User: This site on a leucine-rich repeat domain-containing protein from Campylobacterales mixes exposed aromatic rings with charged side chains, many of them lysines. How can a binder cover the rings while giving the charges partners to replace water?

Target: MLEEALRRIEVTKKENLHYLDLKGLELDEIPKEILEVSWIGALSLSQNNISDISLLSHMSNLHKLALTGNKIDDISVLEQLPKLRFIFLANNFISDISMLKSQARLKKLVIHTNKLSSLPDLSHFPLFVYLDISDNPLESPSFEEMQKMLPLLKIYKY

Starting minibinder, 68 residues: MTEEELKELYKILASKSPEEQAEIFIELIKKAAESNDDDVFFEIMRIARKLGASPSMIQALVRAYLNS

Predicted structure:
Amino acid sequence: MLEEALRRIEVTKKENLHYLDLKGLELDEIPKEILEVSWIGALSLSQNNISDISLLSHMSNLHKLALTGNKIDDISVLEQLPKLRFIFLANNFISDISMLKSQARLKKLVIHTNKLSSLPDLSHFPLFVYLDISDNPLESPSFEEMQKMLPLLKIYKY
Amino acid sequence: MTEEELKELYKILASKSPEEQAEIFIELIKKAAESNDDDVFFEIMRIARKLGASPSMIQALVRAYLNS
């Protein structure tokens, strides 16, 4: 439903909106026209058929990024997004999140139902309040063990 | 949010003054920032636009969400 995605991008552009919802449009790729609204702080691309998210390197103002229910296995581009606070990556094919260690502002990561078999050093995420790593092939720490590493953690799903 | 919950929310907000709507939207946005649901923010924004919220109100709601 590329035509609908382009219409929503045009609305965001013309009305100077700081958010864009492209959820559930059967997209196989991120439309290049998203670069015309690079100022937005919140983007949903959830429930599409996207695998390549490298275009997001140009979306440097994103604070909230929703990519739930796509075909993503490589999120290395997110390292280039300095303002991320909320990331939603549930129901993808992700096995490596070590590149997120540079995300000092990150407060919320929802990544259930992926292919994580281990966790990186979580001390890199001092601001985590919410973490959902459930339904991954890993042996998860208890809530008490995780709180020692993440002092602000309030909600932990494993 | 369920479709039924969204319809009820719309009805409640539609019966309020613009000032009351703004107060309720701000509280809803703060709760969305605490939620694990990636849709709630965008659902609130759709309701706000459908009710004719001003461009300045729309931007204020986005800022409230992004800075929470």

Reply: The structures and binding outcomes here are in silico predictions from a model, not measurements. Initially, binder F42 lies across the target's strands, and binder Y65 hydrogen-bonds to target K64. Binder D39, R46 and R49 form salt bridges with target K23, D21 and E15, respectively.

User: What does L66M do in the binder's fourth helix?

Reply: Predicted affinity is essentially unchanged. Methionine keeps leucine's contacts with target G41 and H63, adding A42 and a backbone hydrogen bond to R85 without evident benefit. The starting design remains the current lead.

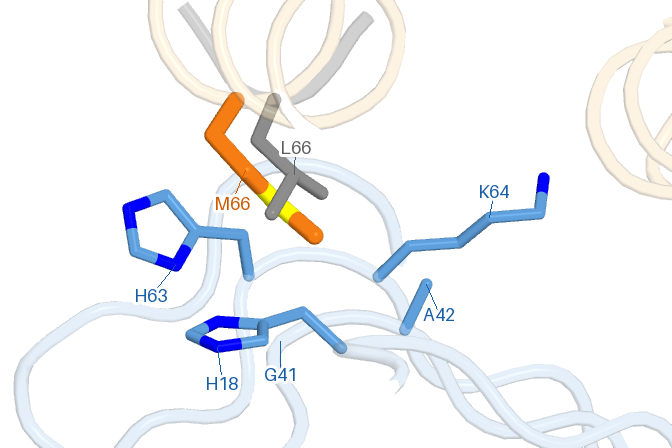
L66M near target G41, A42 and H63, with the old side chain gray, the new one orange and target residues blue. In every panel, a dashed line is a polar contact in that particular model; the text counts only contacts that most of the models share.

User: What about Y65L with N67Q?

Reply: The pair scores level with the lead. Leucine still touches target K64 and F86 but cannot make tyrosine's hydrogen bond to K64, and binder position 67 loses its backbone bond to target R85. Those bonds appear dispensable in this combination.

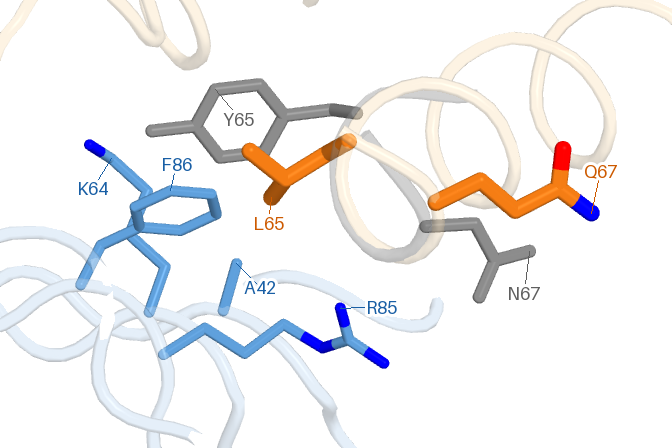
Y65L and N67Q with target K64, R85 and F86.

User: And R49E, in the third helix?

Reply: It is predicted to weaken binding. Glutamate hydrogen-bonds to target Y19 but gives up the salt bridge to target E15. Losing that charge pair is the likely cause, although contacts around target K64 also shift.

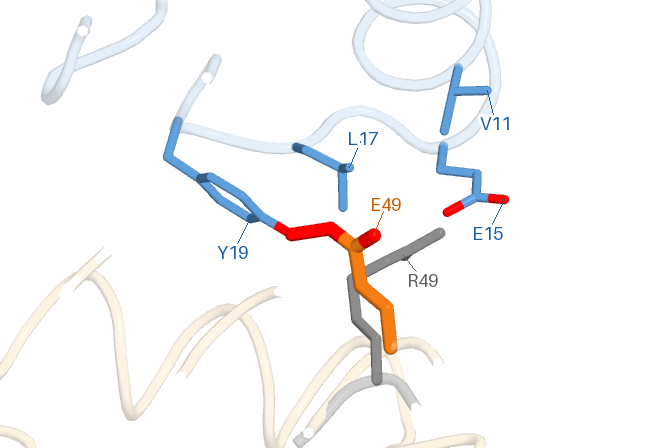
R49E beside target E15, L17 and Y19.

User: How does R49H compare with the lead?

Reply: Predicted affinity is lower. Histidine, shorter than arginine and mostly uncharged, only grazes target E15. Both replacements suggest that this position needs a positive charge with enough reach.

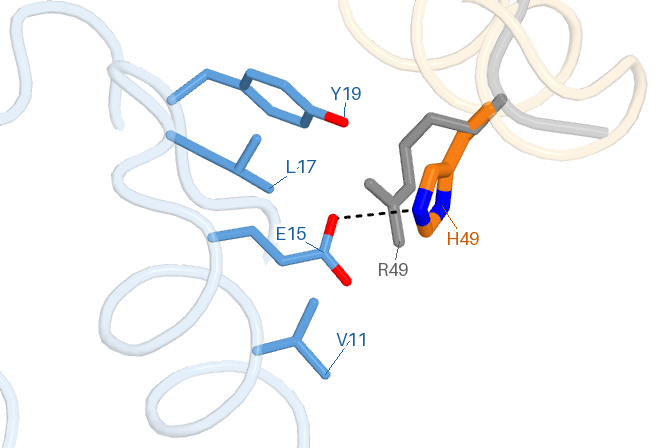
R49H beside target E15, L17 and Y19.

User: What happens with N36H in a loop and I58T in the fourth helix?

Reply: Together they are expected to reduce affinity. Histidine preserves the hydrogen bond to target Y130, and threonine, like isoleucine, only skims target L17 and Y19. Binder Y65 loses its bond to target K64, but the contacts do not reveal which mutation is responsible.

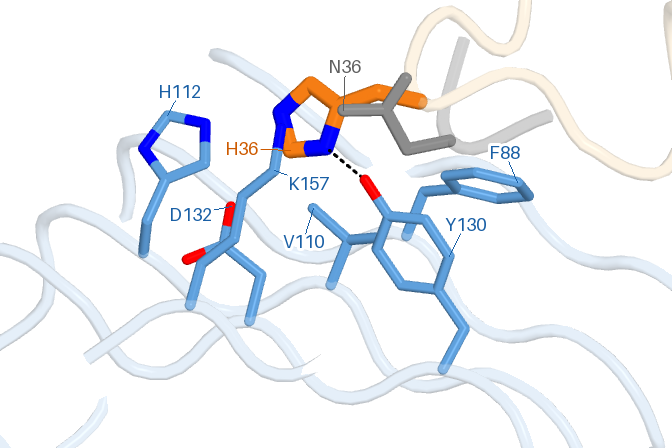
N36H with target F88, Y130 and K157.

User: And N67E?

Reply: Predicted affinity holds steady. The hydrogen bond to target R85 persists, using backbone atoms that either residue can supply.

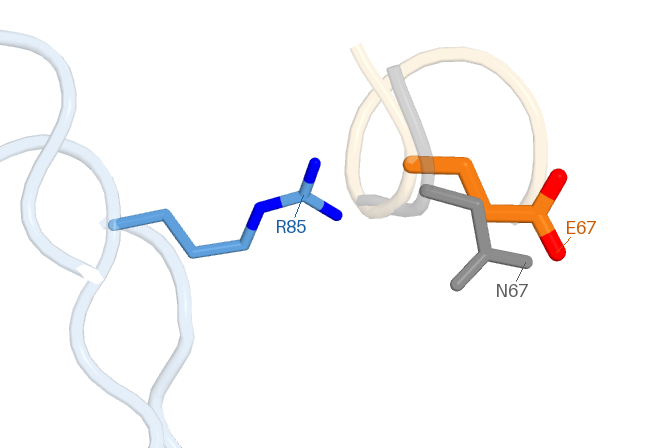
N67E beside target R85.

User: What about D39N and F42V, both in the third helix?

Reply: Predicted affinity falls sharply. The model cannot place this binder reliably, so its new contacts are unknown. In the lead, binder D39 pairs with target K23, while binder F42 covers target Y19, L20, D21, A42, L43, S44 and K64. Valine may be too small to fill that space, but the charge is removed at the same time.

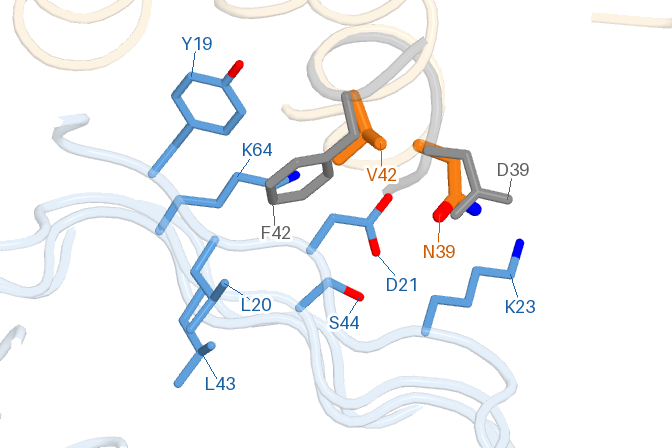
F42V and D39N laid onto the earlier design's pose, with target Y19, D21, K23 and K64.

User: How does E34I, in the second helix, fare with L66I?

Reply: The design scores about the same as the lead. Binder position 34 stays at the fringe, and I66 retains target G41 and H63 while adding a backbone bond to R85. Gains elsewhere may offset losses, which include binder R46's salt bridge to target D21.

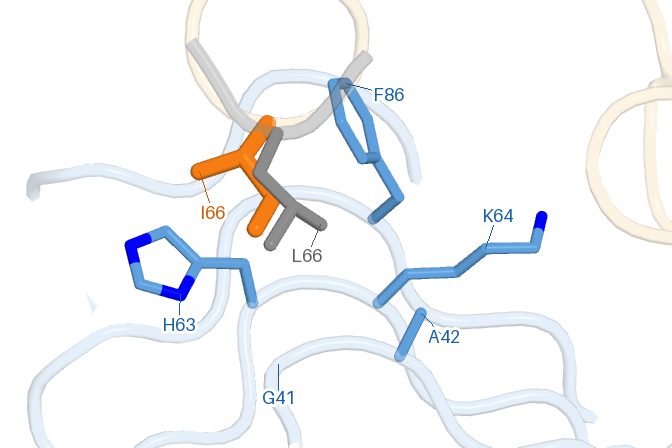
L66I near target G41, H63 and F86.

User: And K11R, in the first helix?

Reply: There is no appreciable change in predicted affinity. Neither side chain makes lasting contact with the target, and the lead is still the starting sequence.

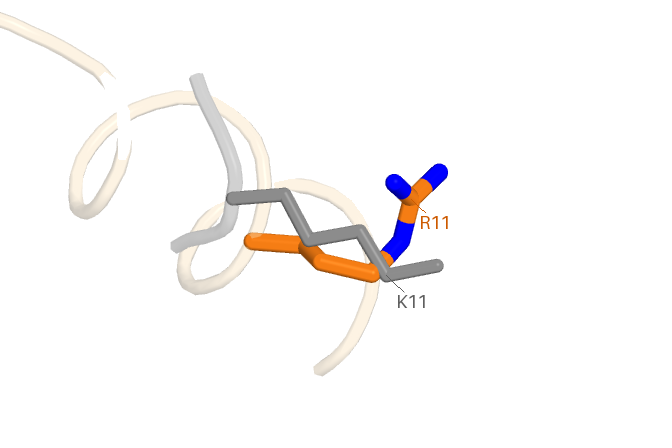
K11R, with no target residue close enough to draw.

User: What does Y65D do?

Reply: It is expected to enhance affinity. Tyrosine's hydrogen bond to target K64 and contact with F86 give way to a salt bridge with K64 and a hydrogen bond to H63. Binder F41 also gains contact with that lysine. A carboxylate plausibly suits this basic patch better than neutral tyrosine or leucine. Y65D is carried forward into the current lead.

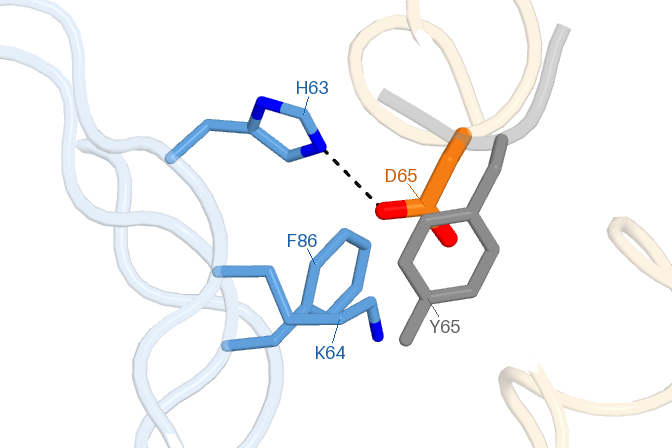
Y65D with target H63, K64 and F86.

User: What about adding M45K in the third helix and S68F at the C-terminus?

Reply: This design scores far below the new lead. Lysine still lies against target Y19, but brings a charge where methionine offers a nonpolar surface. Phenylalanine only brushes target F86 and K107, losing serine's backbone bond to K107. Either change could be costly, and neither is tested alone.

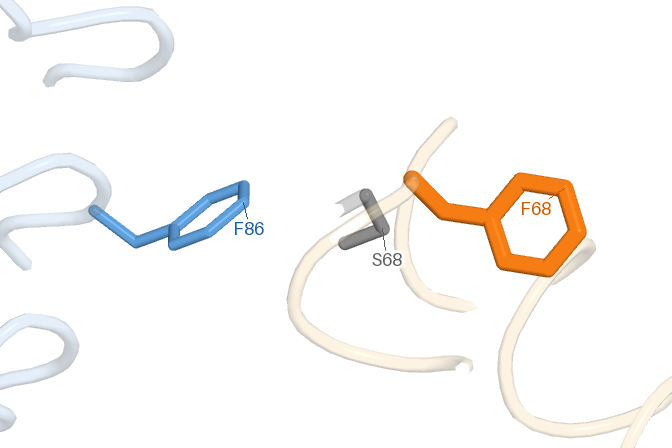
S68F beside target F86.

User: And Q59N with L66A, both in the fourth helix?

Reply: Predicted affinity rises. Binder Q59 hydrogen-bonds to target H18, whereas the shorter asparagine bonds to the backbone of target N16 and H18 and rests against L17. Alanine keeps leucine's backbone bonds to target H63 and R85 and adds one to R105. Smaller side chains may let the helix settle closer, though the credit cannot be divided. Both join Y65D in the current lead.

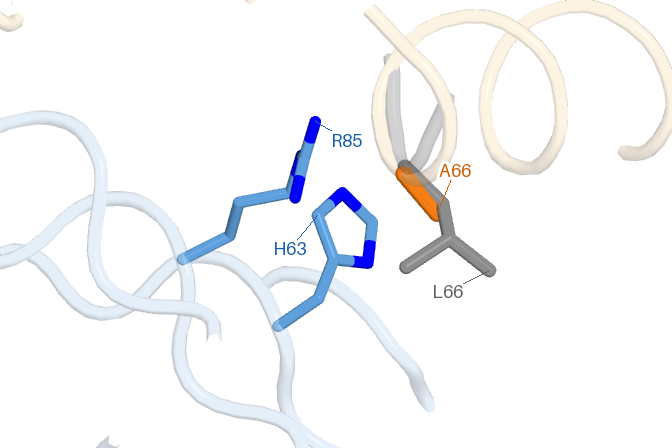
L66A with target H63 and R85.

User: What do the loop mutations N36P and D38S do?

Reply: They leave predicted affinity about where it is. Proline stays against target Y130 and serine against target F88, although the hydrogen bonds to target Y130 and T68 disappear.

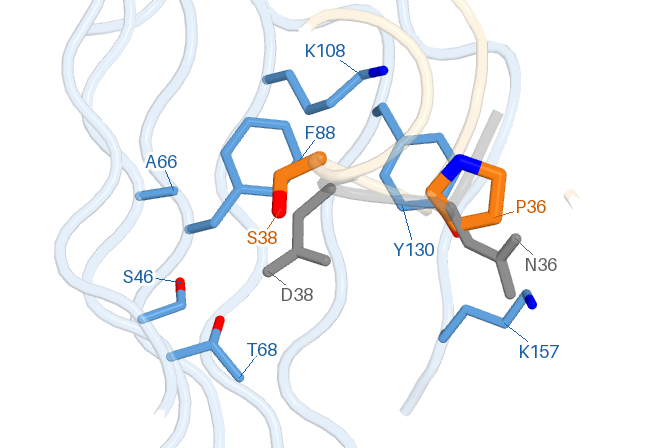
N36P and D38S with target T68, F88 and Y130.

User: And D38S alone?

Reply: It also scores level with the lead. Contact with target F88 survives while the bond to target T68 goes. That bond may merely repay the cost of taking water away from aspartate.

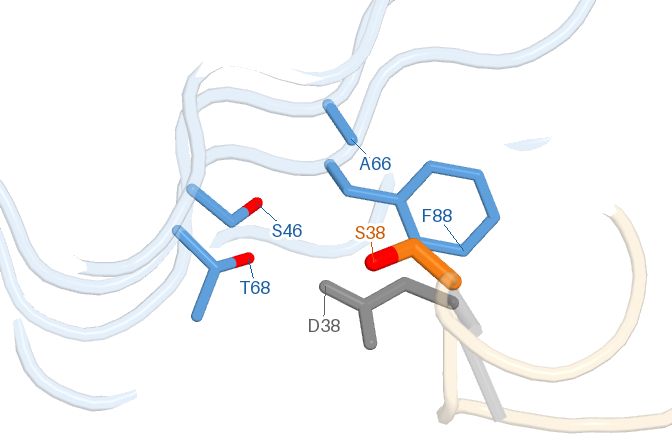
D38S near target S46, T68 and F88.

User: How does I58L fare?

Reply: Predicted binding is much the same. Isoleucine touches target L17 and Y19 in this lead, and leucine keeps only Y19. Neighboring contacts rearrange, suggesting that this patch accepts either nonpolar shape.

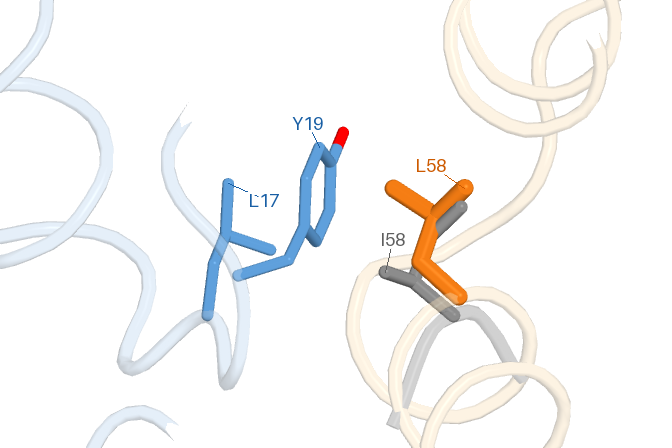
I58L beside target L17 and Y19.

User: What about the charge reversal E34R?

Reply: No real shift in affinity is predicted. Glutamate makes only glancing contacts, and arginine sits near the like charge of target K154. Water may screen the repulsion at this edge.

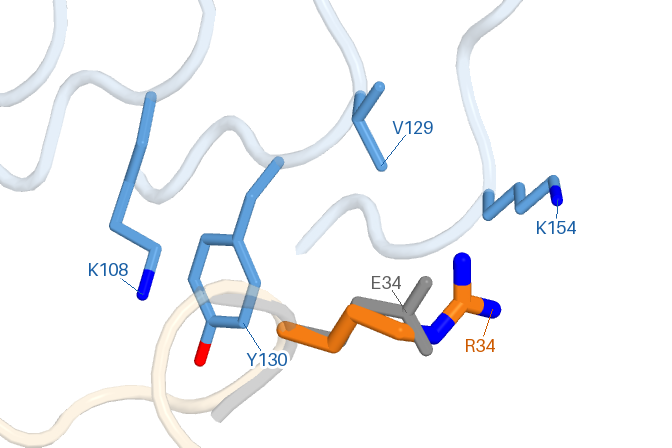
E34R near target K108, Y130 and K154.

User: And D39I with S68Q?

Reply: The pair scores on a par with the lead. Isoleucine touches target K23 without the salt bridge, and glutamine preserves the backbone bonds to target R85 and K107. The charge on binder D39 thus looks dispensable, which points toward F42V in the earlier sharp fall, without proving it.

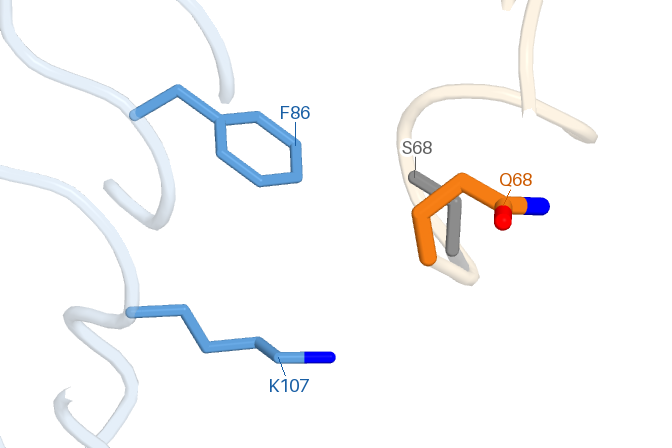
S68Q with target F86 and K107.

User: What does F42M do?

Reply: Predicted affinity stays roughly constant. Methionine covers target Y19, D21, A42, L43 and S44 as phenylalanine does, missing only K64. A long nonpolar side chain can apparently stand in for the ring.

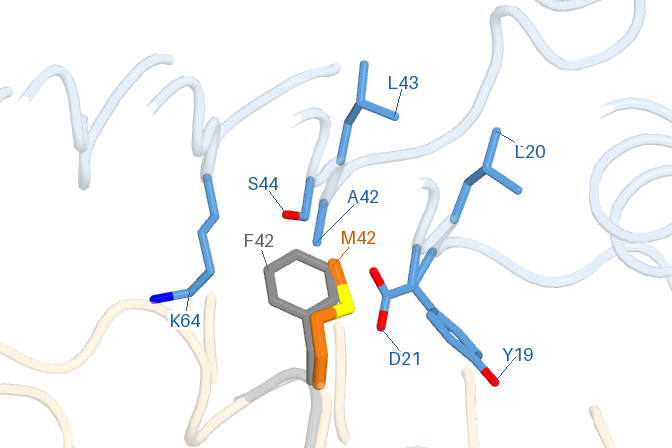
F42M against target Y19, D21, A42, L43 and S44.

User: Which design is best overall?

Reply: The lead carrying Q59N, Y65D and L66A. It scores above the start, and its interface is confidently predicted.

Its sequence: MTEEELKELYKILASKSPEEQAEIFIELIKKAAESNDDDVFFEIMRIARKLGASPSMINALVRADANS

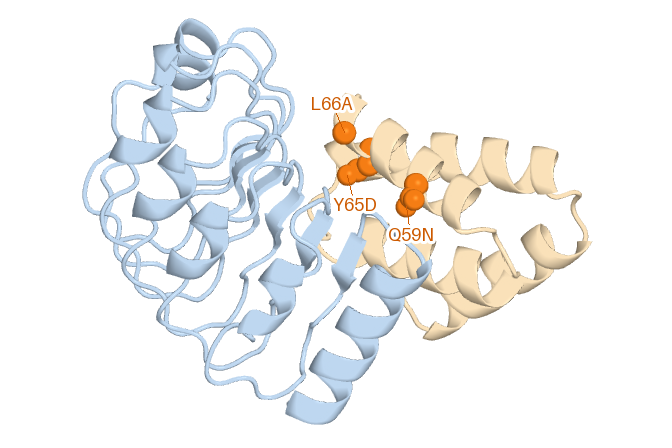
The final complex, with the target pale blue, the binder pale orange and the side chains from Q59N, Y65D and L66A as orange spheres.

User: So what does this target want from a binder?

Reply: The predictions favor a nonpolar center flanked by matched charges. Binder position 42 suits a large hydrophobic side chain, phenylalanine or methionine, across the target's strands. The clearest single-mutation evidence supports arginine at binder position 49, facing target E15, and aspartate at 65, facing target K64 and H63. Binder N59 and A66 are favored as a pair, with hydrogen bonds involving the target's backbone and the binder's, respectively. Binder positions 34, 38, 39 and 67 tolerate some variation.

The predictions argue against glutamate or histidine at binder position 49. Less certainly, because these mutations come in pairs, they discourage shrinking binder F42 to valine, combining a charge at 45 with a bulky ring at 68, and combining histidine at 36 with a polar threonine at 58.